# Editing a nanobody against a Tsarbombavirus HTH binding protein

Target, the HTH binding protein from Tsarbombavirus: MFTMTNKKAAKSTATPKRMKKYRMDKGLTIYDLAKRLGVDHSSICNWENGQKYPRRGNLMALEDVLEASYRELFEDLTPEEIVEIDDRRYKRGQA

Starting nanobody, numbered sequentially along its chain: QVKLEESGGGLVQAGRSLRLSCAASEHFSSIYIMGWFRQAPGKERESVAVINLNTGSISYADSVKGRFTISRDNAKKTLYLQMNSLKPEDTAVYYCAAIESGYSTFGSWGQGTQVTVSS

Computed backbone of the complex, before any changes:
Amino acid sequence: MFTMTNKKAAKSTATPKRMKKYRMDKGLTIYDLAKRLGVDHSSICNWENGQKYPRRGNLMALEDVLEASYRELFEDLTPEEIVEIDDRRYKRGQA
Amino acid sequence: QVKLEESGGGLVQAGRSLRLSCAASEHFSSIYIMGWFRQAPGKERESVAVINLNTGSISYADSVKGRFTISRDNAKKTLYLQMNSLKPEDTAVYYCAAIESGYSTFGSWGQGTQVTVSS
Repeated sequence: MFTMTNKKAAKSTATPKRMKKYRMDKGLTIYDLAKRLGVDHSSICNWENGQKYPRRGNLMALEDVLEASYRELFEDLTPEEIVEIDDRRYKRGQA
Repeated sequence: QVKLEESGGGLVQAGRSLRLSCAASEHFSSIYIMGWFRQAPGKERESVAVINLNTGSISYADSVKGRFTISRDNAKKTLYLQMNSLKPEDTAVYYCAAIESGYSTFGSWGQGTQVTVSS
């Protein structure tokens, strides 16, 4: 018999990071940033959603490209920032 | 995916109050952010109020600040919007929306509830 519960703390606490805001403020897509860093785009997604964190070498490159410190990049998005990001996405879809 | 169901809309006179409810029926524990949005005919959708369910931090649109209050009841898995001092300009379809942990965009939306404010 399997205990089928993966619900034990598996990413239920992952929260979106301010890195997303800093990237969007630079006008970079996830793919643009991944290309500049030489990483897979899934790494950018995981970092922005708080599911994984970059190792030292990637962190230094990320800080250089986004012109912000690790501490600034990996704070949680505020409700105001989330609303601003949603508004940007909605207005882009309206063209 | 979280399922959201709004209720409490209706016709109300200007200056009166209304309380909207949004029941989350599945995966409530995975929700990080919830909020209320509205859209009037011929207008763009706008955010009304957004709350971080972990910290309690809240953002309100300027047009509703001081009049509307977002709150939640975790035991009932319900989000509320208390709307006081209603104006005809508040007339819209109101939507409940959520962001689950591991995401950064509103991916779950209710069907909406109509609020109509008459003068």

Every structure and outcome here comes from computer prediction rather than measurement.

1. How does editing the binder's glycine 102 to tyrosine and phenylalanine 106 to leucine compare with the template, the best design so far? Result: predicted affinity falls far short. The backbone of Gly102 in CDR3 hydrogen-bonds to the target's Ala14, Asn49 and Gln51, while Phe106 rests against its Ile82 and Asp86. The mutant has no reliable pose, and either edit could be responsible.

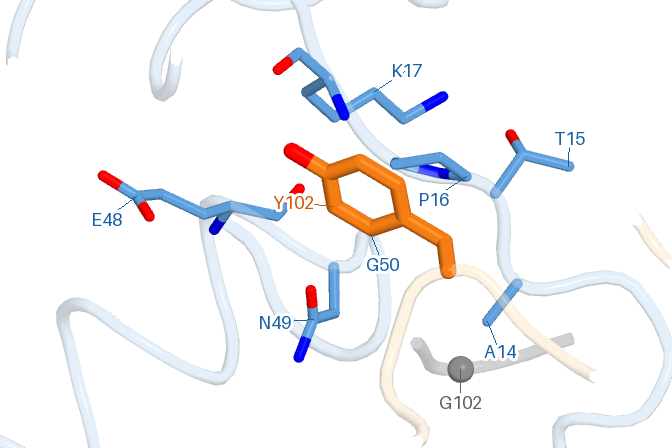
Glycine 102 to tyrosine, overlaid on the template's pose near the target's Ala14 and Asn49, with the old side chain gray, the new one orange and target residues blue. Throughout, dashed lines are the polar contacts of just the one model drawn; the description keeps to bonds found in a majority of the models.

2. Does editing asparagine 52 to aspartate and isoleucine 99 to valine gain binding? Result: no, it is predicted to lose binding. Asp52 in CDR2 sits more snugly against the target's Pro79, and Val99 in CDR3 still only grazes its Ile82. Elsewhere, the binder's Glu44 leaves the target's Tyr90 and Gly102 loses its bond to Gln51, which may explain the decline.

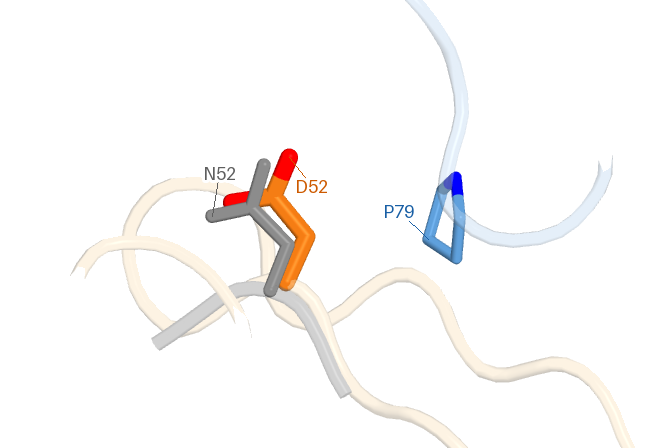
Asparagine 52 to aspartate, beside the target's Pro79.

3. Do tyrosine 103 to glutamine and phenylalanine 106 to tyrosine, both in CDR3, strengthen or weaken binding? Result: they are predicted to weaken it greatly. Tyr103 only brushes the target's Pro16 and Asn49, and the mutant cannot be placed with confidence. Both mutants that replace Phe106 fare badly, hinting that it matters, though neither isolates it.

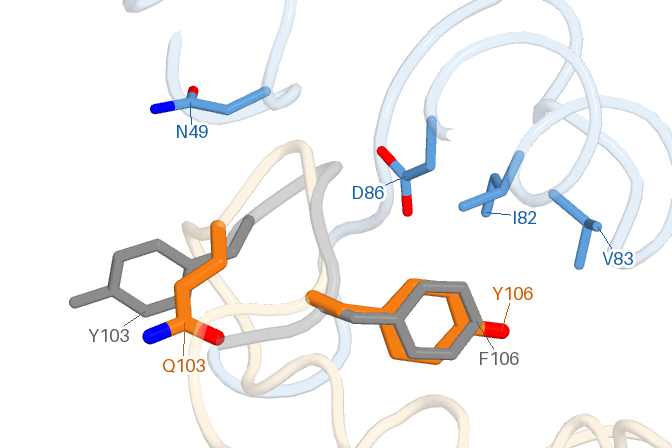
Phenylalanine 106 to tyrosine and tyrosine 103 to glutamine, with the target's Asn49, Ile82 and Asp86.

4. With tyrosine 32 to histidine and serine 57 to glycine, does the binder hold on as well as before? Result: yes, about as well in the model. In CDR1, His32 keeps the target's Thr15 but lets go of Pro16, while Gly57 in CDR2 hardly reaches its Pro79. A new hydrogen bond from the binder's Ser101 to the target's Lys11 backbone may offset these losses and that of Gly102's bond to Gln51. The template stays.

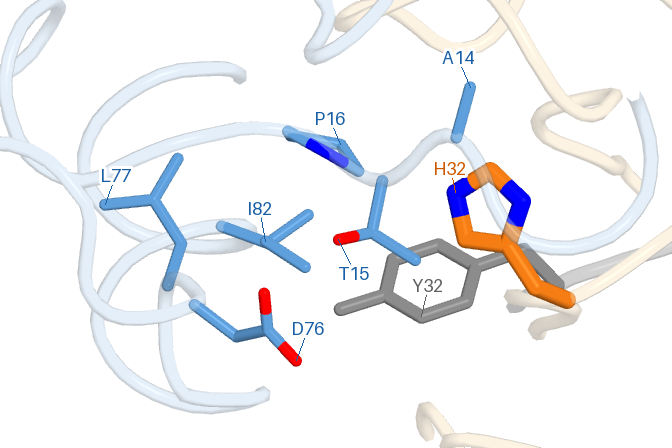
Tyrosine 32 to histidine, near the target's Thr15 and Pro16.

5. How do serine 59 to tryptophan and glycine 102 to methionine change binding? Result: they leave predicted binding much as it is. Trp59 in CDR2 adds the target's Val83 to existing contacts with Pro79 and Glu80. Met102 lies against the target's Gln51 but keeps only the backbone bond to Asn49. Extra packing may balance lost hydrogen bonds, and neither edit is kept.

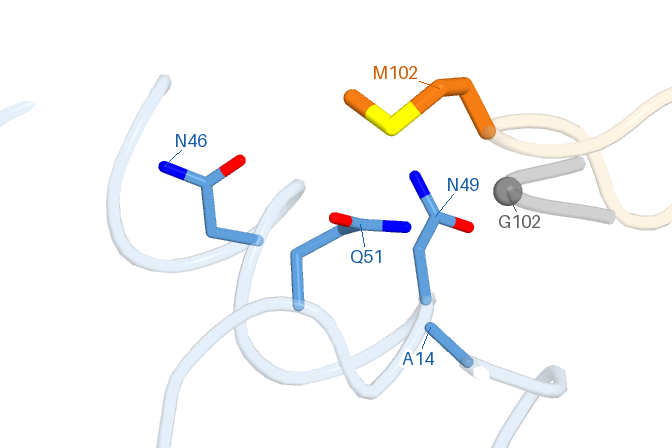
Glycine 102 to methionine, with the target's Ala14, Asn49 and Gln51.

6. How does the mutant with serine 59 to glycine and serine 101 to aspartate compare with the template? Result: its predicted affinity is far lower, and its pose is uncertain. Glycine removes the side chain facing the target's Pro79 and Glu80. Aspartate lacks the hydroxyl with which Ser101 can donate a hydrogen bond to the target's Ser12 backbone. Either could be costly.

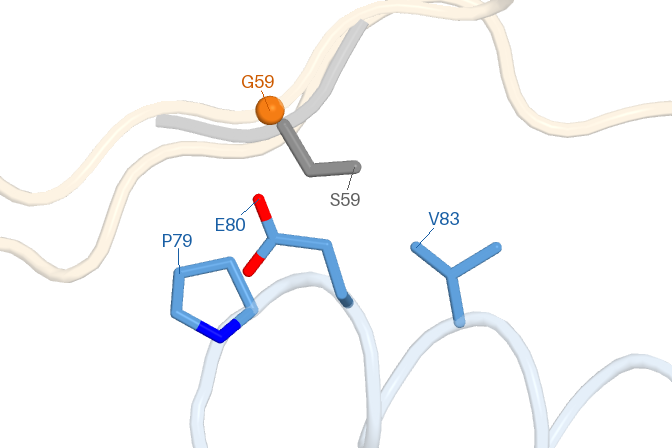
Serine 59 to glycine, overlaid on the template's pose near the target's Pro79, Glu80 and Val83.

7. Is binding gained by editing serine 57 to threonine and serine 59 to aspartate? Result: no, the predicted effect is neutral. Both positions still touch the target's Pro79, although Asp59 puts a negative charge near its Glu80. The binder's framework Gln39 gains a hydrogen bond to the target's Tyr90, perhaps compensating. The template stands.

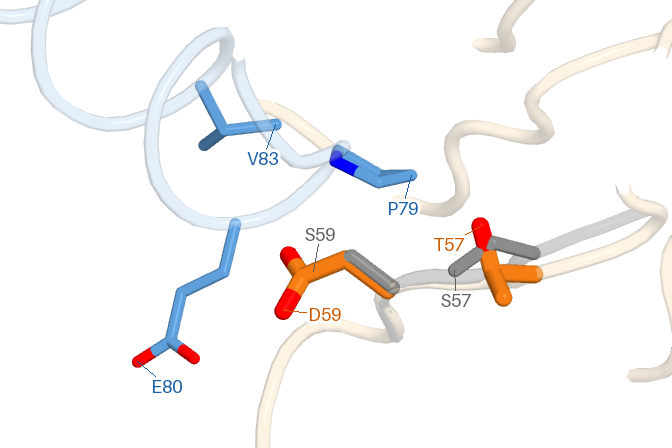
Serine 59 to aspartate and serine 57 to threonine, beside the target's Pro79 and Glu80.

8. Do glycine 102 to leucine and threonine 105 to aspartate strengthen or weaken binding? Result: they are predicted to weaken it sharply. Thr105 in CDR3 leans on the target's Arg89, so aspartate might seem a natural partner, but no dependable pose emerges. Bulk at 102 is an incomplete explanation, since methionine was tolerated there.

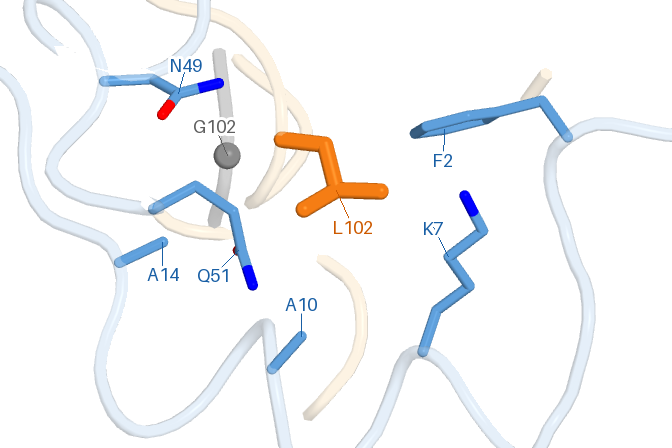
Glycine 102 to leucine, with the target's Ala14, Asn49 and Gln51.

9. After isoleucine 99 to phenylalanine and tyrosine 103 to phenylalanine, does the binder hold on as well? Result: no, it is predicted to hold less well. Phe99 reaches the target's Pro16 and Ile82, while Phe103 only skims its Asn49. Despite gains elsewhere, the binder's Ser104 loses its hydrogen bond and packing with the target's Lys20, and Ser59 leaves Pro79. Those losses may outweigh the added hydrophobic contact.

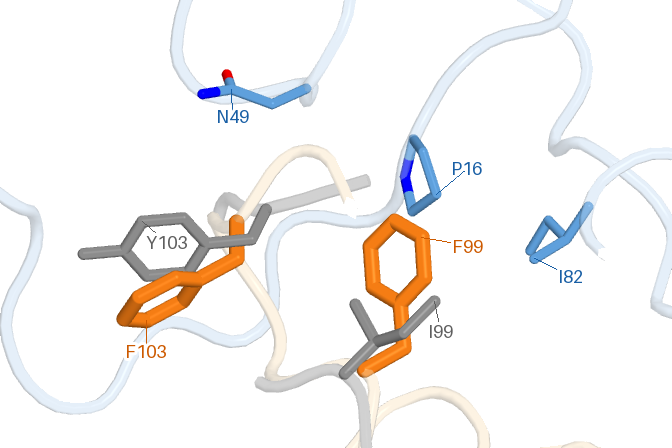
Isoleucine 99 and tyrosine 103 to phenylalanine, near the target's Pro16, Asn49 and Ile82.

10. What do serine 101 to threonine and glycine 102 to methionine do to binding? Result: they severely erode predicted binding. Both alter the CDR3 stretch that bonds to the target's Ser12 and Ala14, and no convincing pose remains. Met102 was tolerated alongside Trp59, so suspicion falls on the branched Thr101 or on this pairing.

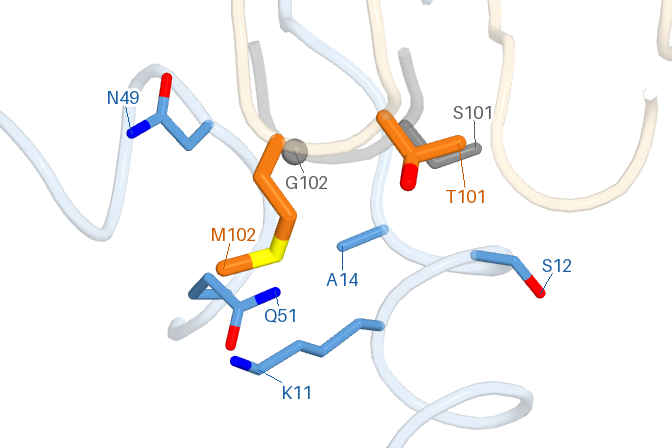
Glycine 102 to methionine and serine 101 to threonine, with the target's Ser12, Ala14 and Gln51.

11. How does the mutant with serine 57 to valine and threonine 105 to serine compare with the template? Result: it matches it closely in predicted affinity. Val57 keeps the contact with the target's Pro79, and Ser105 trades packing against its Arg89 for a hydrogen bond. The bond from the binder's Gln39 to the target's Tyr90 reappears, but the template is unchanged.

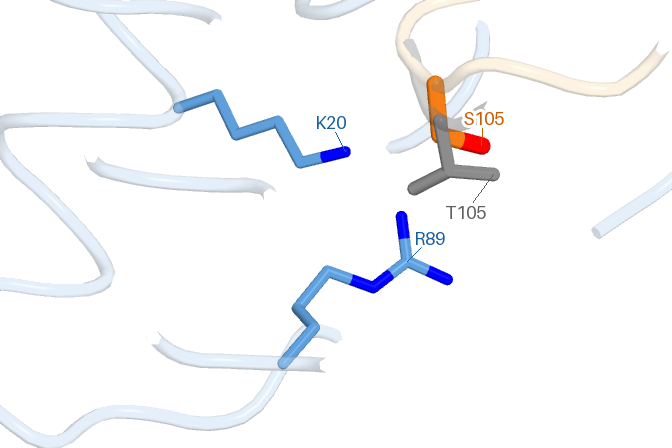
Threonine 105 to serine, near the target's Lys20 and Arg89.

12. Does editing tyrosine 32 to serine and glycine 102 to serine gain binding? Result: yes, it is predicted to, and this mutant becomes the template. Ser32 swaps packing on the target's Thr15 and Pro16 for a hydrogen bond to its Ala14 backbone, while Ser102 retains only the backbone bond to Asn49. The pose shifts: the binder's Asn54 bonds to the target's Thr13 backbone, Ile99 meets Pro16 and Val50 meets Pro79. Losing the ring may allow this reseating, but the edits share the credit.

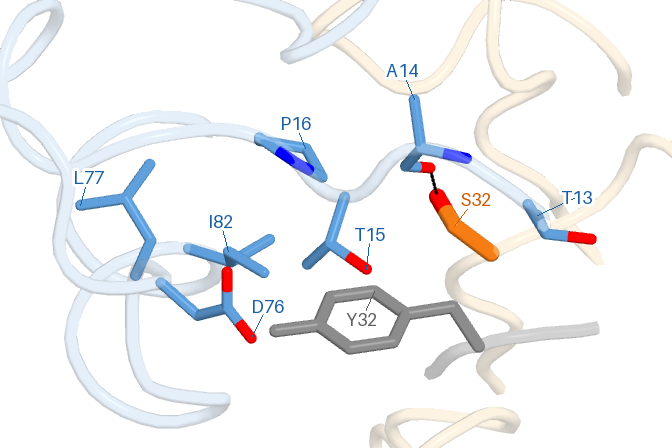
Tyrosine 32 to serine, with the target's Ala14, Thr15 and Pro16.

13. Do serine 101 to phenylalanine and threonine 105 to leucine strengthen or weaken binding? Result: they are predicted to weaken it greatly. Ser101 now hydrogen-bonds to the target's Gln51, where Phe101 merely packs. Leu105 leaves the target's Arg89 for Pro16, Lys20 and Ile85. Bonds from the binder's Asn54 to the target's Thr13 and from Ser104 to Lys20 also vanish, suggesting that greasy contacts are poor substitutes here.

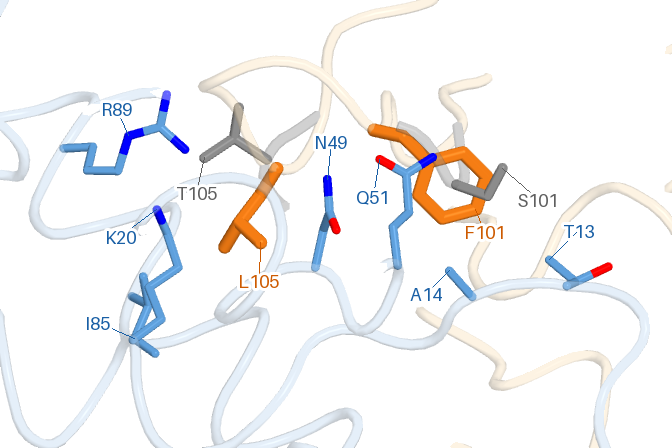
Serine 101 to phenylalanine and threonine 105 to leucine, among the target's Lys20, Gln51, Ile85 and Arg89.

14. With isoleucine 58 to valine and serine 101 to arginine, does the binder hold on as well? Result: yes, even better by prediction, and both edits enter the template. Position 58 in CDR2 stays marginal to the target's Pro79 and Glu80. Arg101 gives up serine's side-chain bond to the target's Gln51 but keeps the backbone one, lies along Ser12 and Thr13, and bonds to the backbone of Ser12 and Ala14. Its reach and hydrogen-bond donors probably explain the gain, though it is not tested alone.

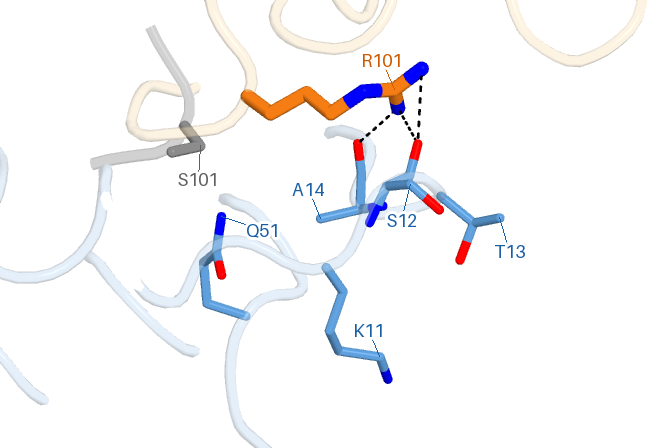
Serine 101 to arginine, alongside the target's Ser12, Thr13, Ala14 and Gln51.

15. How do asparagine 54 to arginine and serine 104 to glycine change binding? Result: they erode predicted binding badly. Arg54 in CDR2 exchanges the bond to the target's Thr13 backbone for a salt bridge with Asp76. Gly104 loses serine's hydrogen bond to the target's Lys20 and most nearby packing. The salt bridge apparently cannot cover these losses.

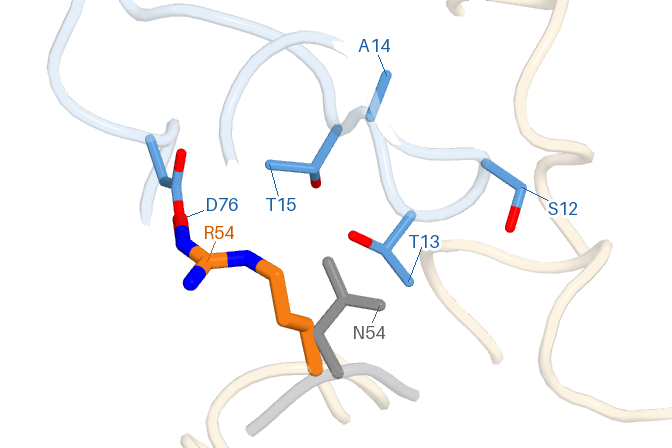
Asparagine 54 to arginine, near the target's Thr13 and Asp76.

16. How does the mutant with serine 32 to threonine and asparagine 52 to lysine compare with the template? Result: it falls far short in predicted affinity. Thr32 rests on the target's Thr15, as Ser32 now does. Lys52 turns a glancing contact into packing on the target's Pro79 and Ile82 and a bond to its Leu77 backbone. However, the binder's Asn54 loses the target's Thr13 and Arg101 loses Ser12, which likely costs more.

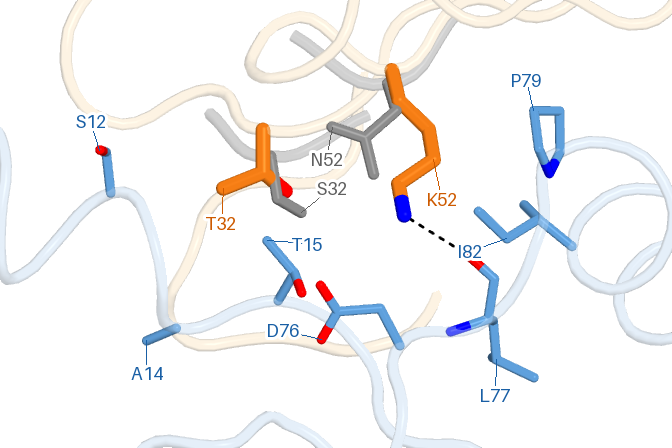
Asparagine 52 to lysine and serine 32 to threonine, with the target's Thr15, Leu77, Pro79 and Ile82.

The best design is mutant 14, carrying Ser32, Val58, Arg101 and Ser102. It has a confidently modelled interface and is predicted to bind far better than the start.

Final sequence: QVKLEESGGGLVQAGRSLRLSCAASEHFSSISIMGWFRQAPGKERESVAVINLNTGSVSYADSVKGRFTISRDNAKKTLYLQMNSLKPEDTAVYYCAAIERSYSTFGSWGQGTQVTVSS

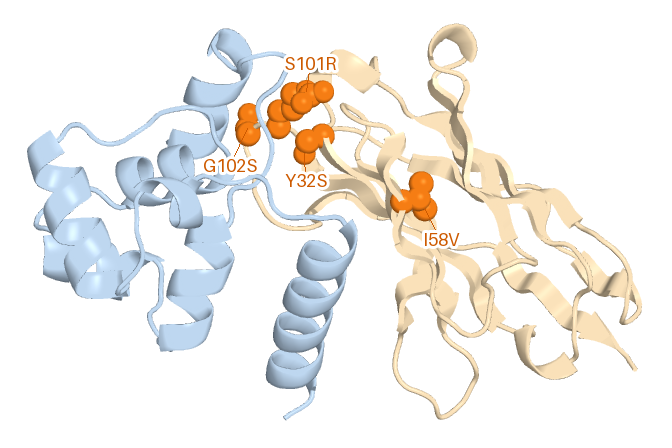
The final complex, with the target pale blue, the binder pale orange and side chains that differ from the start as orange spheres.

So what does this target want? Along its Ser12 to Pro16 loop and nearby Lys20, Asn49 and Gln51, the predictions favor hydrogen-bonding binder residues: small serines at 32, 102 and 104, asparagine at 54 and a long arginine at 101.

Against the target's Pro79 to Tyr90 stretch, they favor keeping the binder's hydrophobic Ile33, Phe37, Val50 and Phe106, along with framework Arg45, which forms a salt bridge with the target's Asp86. Binder positions 57 and 59 accept varied side chains, and 105 suits threonine or serine.

The predictions discourage replacing the binder's Phe106 or Asn52, putting aspartate, threonine or phenylalanine at 101, and adding contacts at the expense of bonds to the target's Thr13 and Lys20. Because the edits come in pairs, each single-position preference remains an inference.